# A minibinder against a Nonomuraea DUF6461 protein

The most distinctive residue at this site was a tryptophan in a loop that also carried a phenylalanine, a glutamate and an aspartate. It belonged to the target, a DUF6461 domain-containing protein from Nonomuraea. All structures and binding effects described here were inferred by computation, not observed in experiments.

Target sequence: MYDLLHEQWLNVCTSFYTVWAEGLDLEETAARIGVNPDDGAVVSLSEITGGIDENPHWRDGAGIVLIGEADDDSWTVSFQVQGGDIAGGDLLARLSADGGRALSIGWNINANHRLQYAVDGDVAVSVPLHEALPHFDEHAAGLSMPDVWNEDGDFPIEEMISTGFLLAQRITGVHLDRYWLRLAHTRFVLPY

Starting binder, 64 residues: MSLEEELEKMSLEELEKLRKKWQKITLKHAVKLRKNGKDIDDKQVKLVKIFEKISYYYMKRKAQ

In the starting model, the binder's helix 2 lay against the target loops carrying Trp149 and Ile109, while helix 3 ran past the target's Val12, Thr14 and Ile52. Each mutant was made from, and compared with, the best design so far, called the parent.

## Helix 2 and the surrounding loops

K28N with K35M was predicted to outperform the starting binder. Lys28 had only grazed the target's Glu151, whereas Asn28 hydrogen-bonded to Asp154 and the backbone of Phe155. Met35 gave up the lysine's salt bridge to Glu151 but packed against both that residue and Trp149, an aromatic partner well suited to methionine. Either substitution could explain the gain, and both were carried forward.

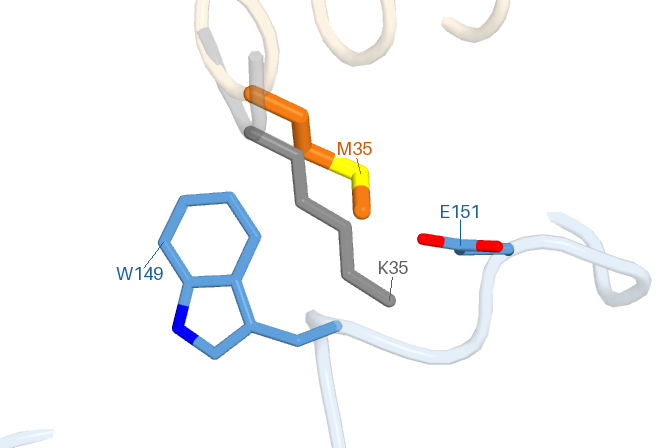
K35M beside Trp149 and Glu151, with the old side chain gray, the new one orange and target residues blue. Dashes in these pictures mark polar contacts in a single prediction; a bond that most other predictions lack is treated as absent in the text.

The R19M, Q23N mutant was judged worse than the parent in predicted binding. Met19 packed against the target's Asn11, which Arg19 had only brushed, but the shorter Asn23 lost the glutamine's hydrogen bond to the target's Tyr2. That loss of reach may have contributed.

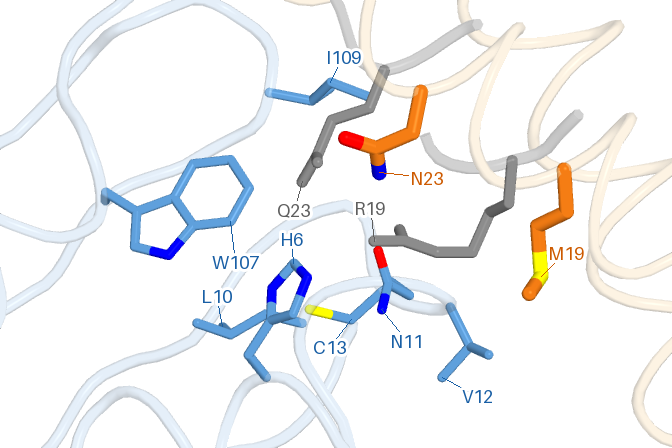
R19M and Q23N near the target's Asn11, Cys13 and Ile109.

Q23D with A30E was expected to make binding far weaker. No reliable complex emerged, so the new contacts were unknown. In the parent, Gln23 bonded to the target's Tyr2 and Ala30 sat against Asn110, where a larger, charged side chain may not have fitted.

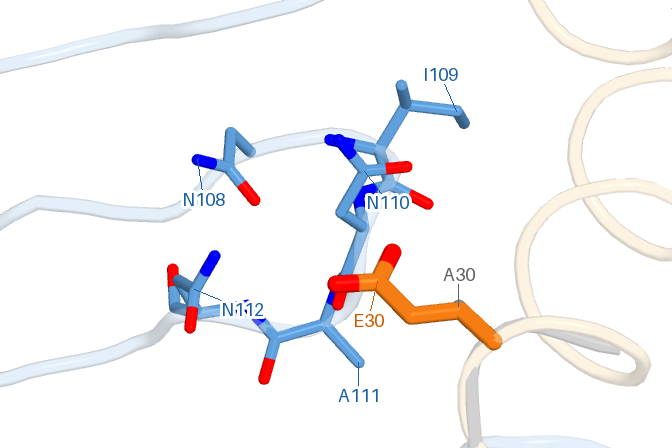
A30E laid onto the parent's pose, near the target's Ile109, Asn110 and Ala111.

R34L with M59Q underperformed the parent in the predictions. Arg34 had hydrogen-bonded to the target's Asn112 and the backbone of Ala111, while Leu34 hardly reached Ala111. On helix 3, Gln59 kept the methionine's packing and added hydrogen bonds to the target's Asn11 and Thr49, making position 34 the likelier source of trouble.

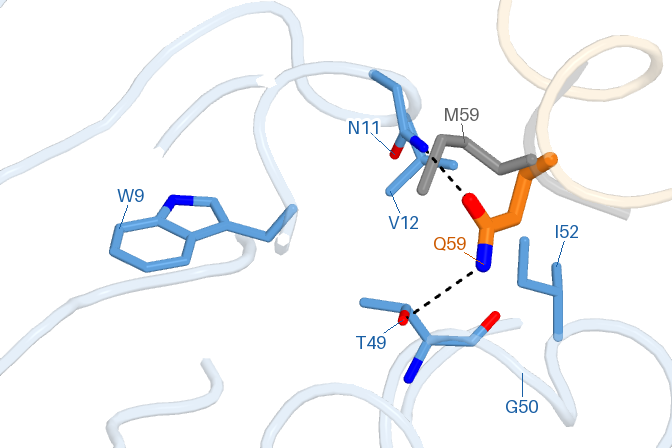
M59Q among the target's Asn11, Val12, Thr49 and Ile52.

For T26Y with R34F, computed binding was far worse, and the binder could not be placed with confidence. Thr26 had rested on the target's Ile109, and Arg34 had bonded to Ala111 and Asn112. The rings may have crowded that loop, and a phenylalanine side chain could not have replaced those hydrogen bonds.

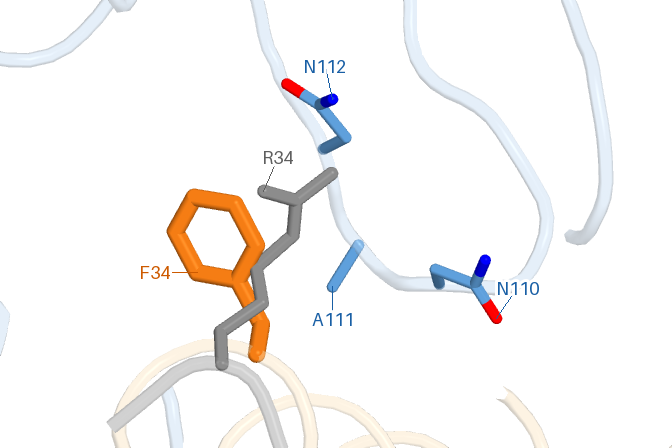
R34F beside the target's Asn110, Ala111 and Asn112.

V31K with R34K was expected to strengthen binding. Like the valine, Lys31 packed against the target's Trp149 and Phe155, but it also hydrogen-bonded to the backbone of Asn150 and Gly153. Lysine plausibly suited this spot because its carbon chain can lie along aromatic rings while its amine reaches carbonyls. Lys34 lost the bond to the target's Ala111, kept the one to Asn112 and added packing on Trp149. This mutant became the parent.

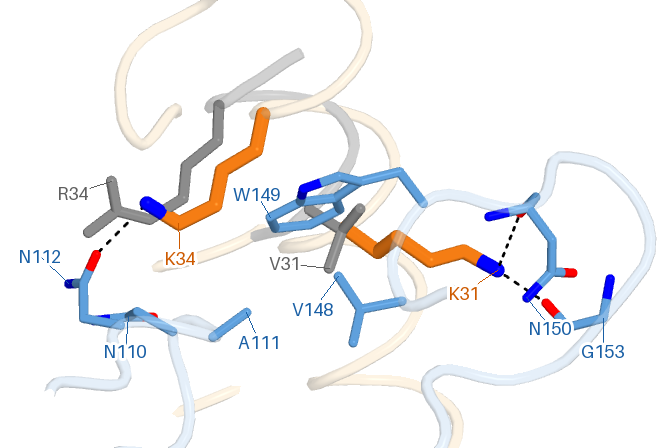
V31K and R34K with the target's Asn112, Trp149, Asn150 and Gly153.

L27G with E52H was predicted to fall far short of the parent, and gave no trustworthy pose. Leu27 had filled a hydrophobic patch formed by the target's Trp107, Ile109, Ala111, Phe155 and Ile157. Glycine would leave that space empty and could loosen the helix, although replacing Glu52, which rested on the target's Thr14, may also have hurt.

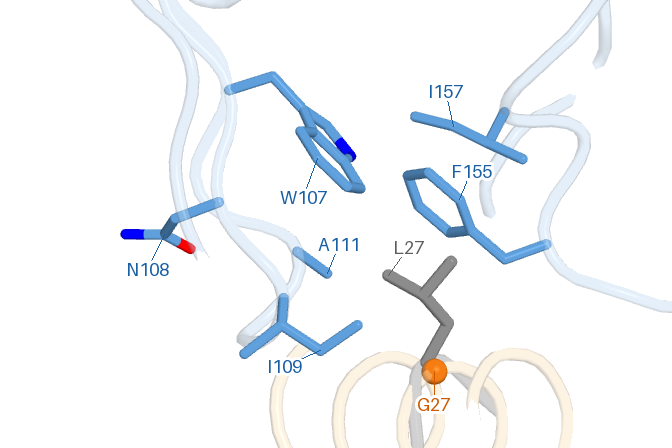
L27G laid onto the parent's pose, among the target's Trp107, Ile109, Phe155 and Ile157.

The K31I, M35K mutant came out worse in modelled binding. Ile31 still packed against the target's Trp149 and Phe155 but could not make the lysine's hydrogen bonds to the loop backbone. Lys35 touched Trp149 without the methionine's contacts to Asn150 and Glu151. Covering the rings alone apparently did not hold this loop as well.

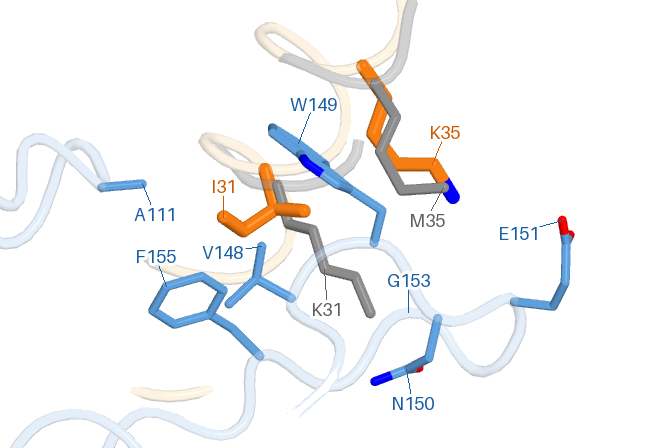
K31I and M35K against the target's Trp149, Asn150, Glu151 and Phe155.

## Helix 3 and the target's N-terminal segment

Y56R with K62R was expected to bind more strongly. Lys62 had hydrogen-bonded to the backbone of the target's Glu7. Arg62, with its broader guanidinium group, also bonded to the His6 backbone and packed against Glu7 and Trp9. Nearby, the binder's Tyr58 and Arg19 gained hydrogen bonds to His6 and the Val12 backbone, respectively. These gains may have outweighed a cost at position 56, where arginine lost the tyrosine's bond to the target's Asp53 and only skimmed Ile52. Both substitutions passed into the new parent.

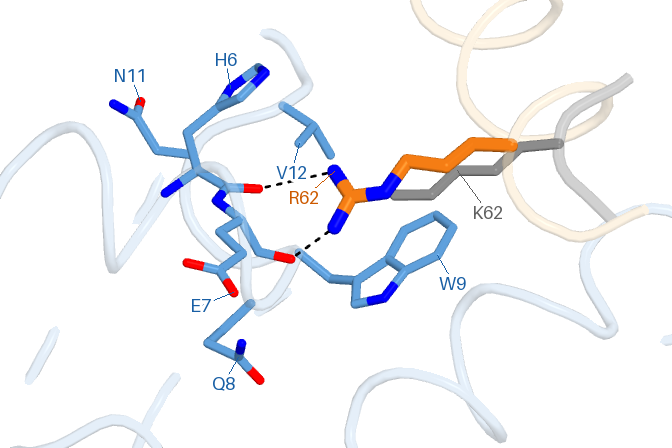
K62R beside the target's His6, Glu7 and Trp9.

K60R with R62Q was computed to underperform that parent. Arg60 made the same salt bridge to the target's Asp53 as Lys60, but Gln62 found no lasting partner in place of His6, Glu7 and Trp9. The binder's Tyr58 also let go of His6. The contacts therefore pointed to position 62, though it was not changed alone.

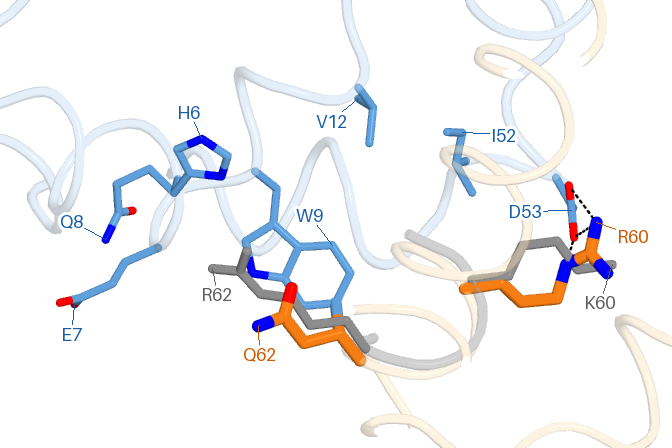
R62Q and K60R with the target's His6, Glu7, Trp9 and Asp53.

## The Trp149 loop and the Val12 region

Predicted binding for K31V with S55A was far worse. Val31 kept the packing on the target's Trp149 and Phe155 but lost the hydrogen bonds to Asn150 and Gly153. Ala55 touched the target's Val12 without the serine's hydrogen bond to its backbone. Each helix thus lost a polar anchor, which may account for the size of the drop.

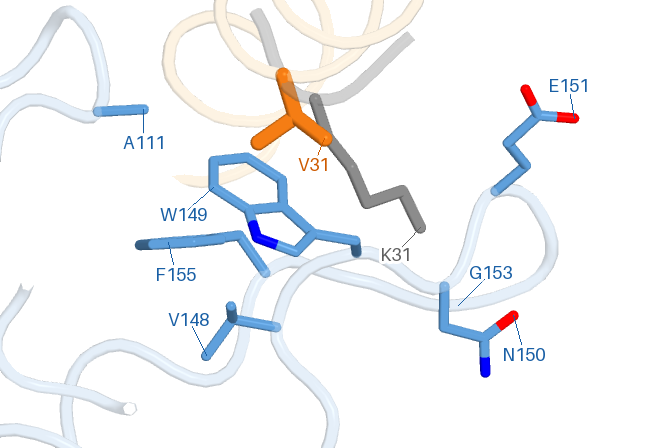
K31V near the target's Trp149, Asn150, Gly153 and Phe155.

There was reason to expect much weaker binding from N28Y with K34L. Tyr28 gave up the asparagine's bonds to the target's Asp154 and Phe155 for a glancing contact with Glu151. Leu34 preserved packing on Ala111 and Trp149 but lost the bond to Asn112. Hydrophobic bulk seemed a poor trade for these polar groups.

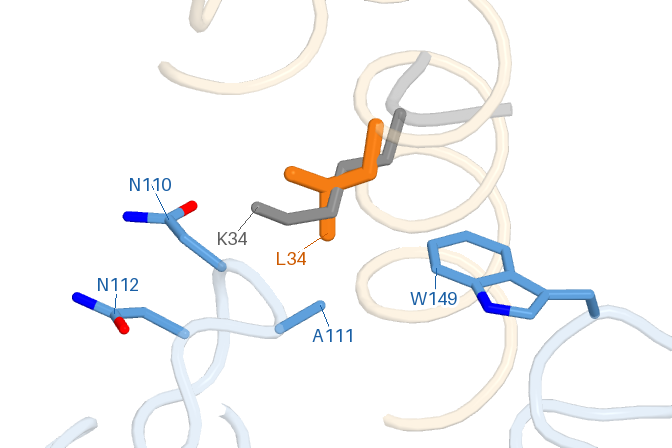
K34L beside the target's Ala111, Asn112 and Trp149.

Q23R with M35S fell far below the parent in the predictions, and the binder adopted a different pose. In place of the glutamine's bond to the target's Tyr2, Arg23 bonded to the backbone of Glu69 and Ala70 and formed a salt bridge with Asp73. Ser35 kept none of the methionine's hold on the Trp149 loop. The new bonds belonged to another arrangement, so they were no evidence of a better fit in the original one.

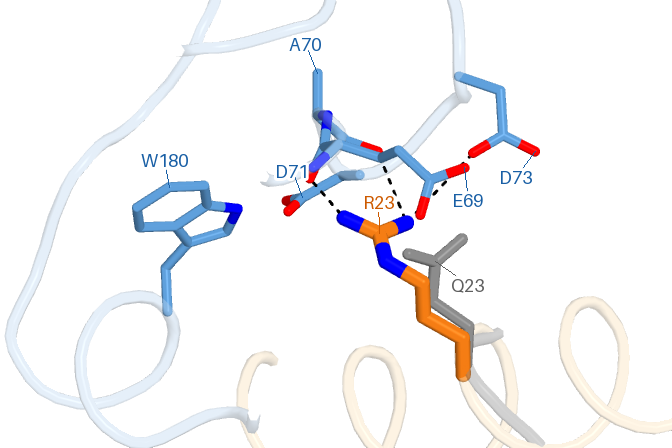
Q23R near the target's Glu69, Ala70 and Asp73, with the parent laid onto the new pose.

## The Thr14 and Ile109 patch and its flanks

The K34I, F51M mutant was judged far worse in computed binding. Of the lysine's target partners, Ile34 kept Trp149 but lost Ala111 and Asn112. Phe51 had spanned the target's Cys13, Thr14 and Ile109, whereas Met51 no longer reached Ile109. The broad ring may have been better at bridging those loops.

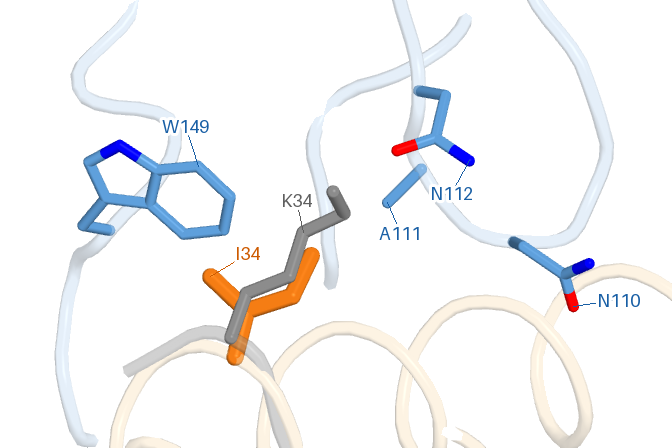
K34I with the target's Ala111, Asn112 and Trp149.

F51R with E52I was expected to weaken binding greatly, and yielded no dependable structure of the complex. Arginine would have brought a charge to the spot where Phe51 met the target's Cys13 and Ile109, while isoleucine replaced the glutamate against Thr14. Without new contacts to inspect, the cause remained uncertain.

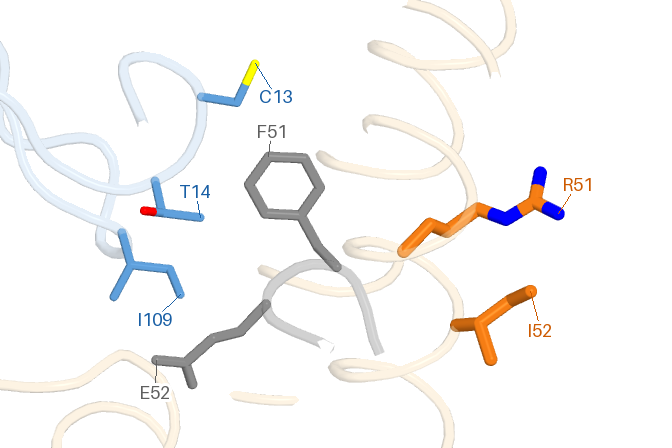
F51R and E52I beside the target's Cys13, Thr14 and Ile109.

R19N with M35K was predicted to underperform the parent. Asn19 kept a hydrogen bond to the backbone of the target's Asn11 but lost the arginine's contacts with His6 and Val12. Lys35 traded the methionine's packing for a salt bridge to the target's Glu151 and a bond to the Trp149 backbone. The binder's Tyr58 also lost His6, and the new charge pair apparently did not cover these losses.

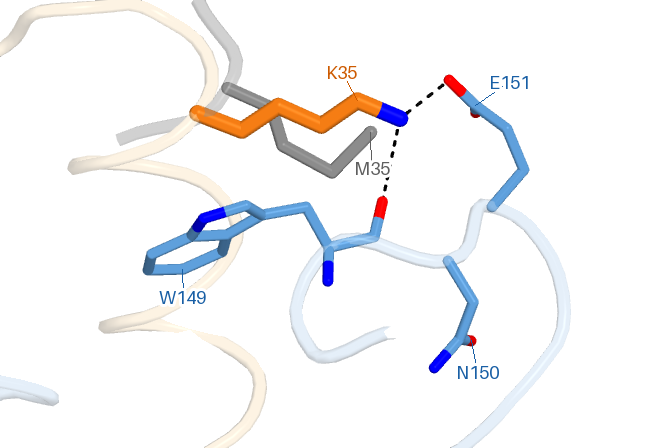
M35K against the target's Trp149, Asn150 and Glu151.

For E52N with A63E, modelled binding was far worse. Asn52 scarcely reached the target's Thr14, where the glutamate had packed. Glu63 lost the alanine's fit against the target's Gly50 and only brushed Ser46. The binder's Arg19 and Tyr58 lost contacts too, but these modest changes did not fully explain so large a drop.

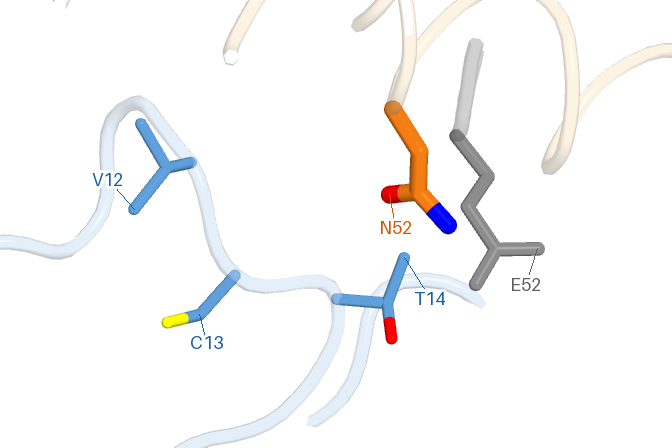
E52N near the target's Val12, Cys13 and Thr14.

## The whole interface

The best design carried K28N, V31K, R34K, K35M, Y56R and K62R. It was predicted to bind far better than the starting binder, with a confidently modelled interface.

Final sequence: MSLEEELEKMSLEELEKLRKKWQKITLNHAKKLKMNGKDIDDKQVKLVKIFEKISRYYMKRRAQ

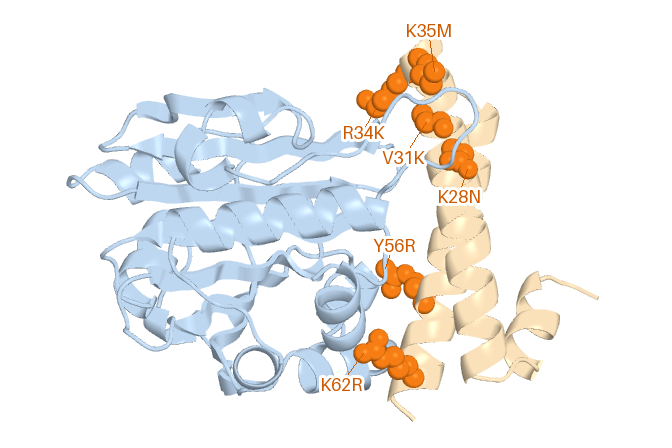
The final complex, with the target pale blue, the binder pale orange and side chains that differ from the start as orange spheres.

Because substitutions came in pairs, the preferences at single positions were inferences. The predictions favored a hydrophobic center, with the binder's Leu27 and Phe51 around the target's Ile109 and a small Ala30 against Asn110. Around the target's Trp149 loop, they favored packing combined with hydrogen bonding: Asn28 and Lys31 to reach the loop backbone, a long donor such as Lys34 for Asn112, and Met35 along the tryptophan.

Toward the target's N-terminus, the favored binder offered hydrogen bonds from Arg19, Gln23, Ser55, Tyr58 and Arg62, many of them to backbone. It also kept Glu52 against the target's Thr14, a positive residue at 60 for Asp53, and a small Ala63 against Gly50.

The changes to avoid, according to the predictions, were emptying or charging the hydrophobic center, putting glutamate in place of the contact alanines, shortening the side chains at 19, 23 or 62, and replacing the polar groups at 28, 31 or 34 with hydrophobic bulk.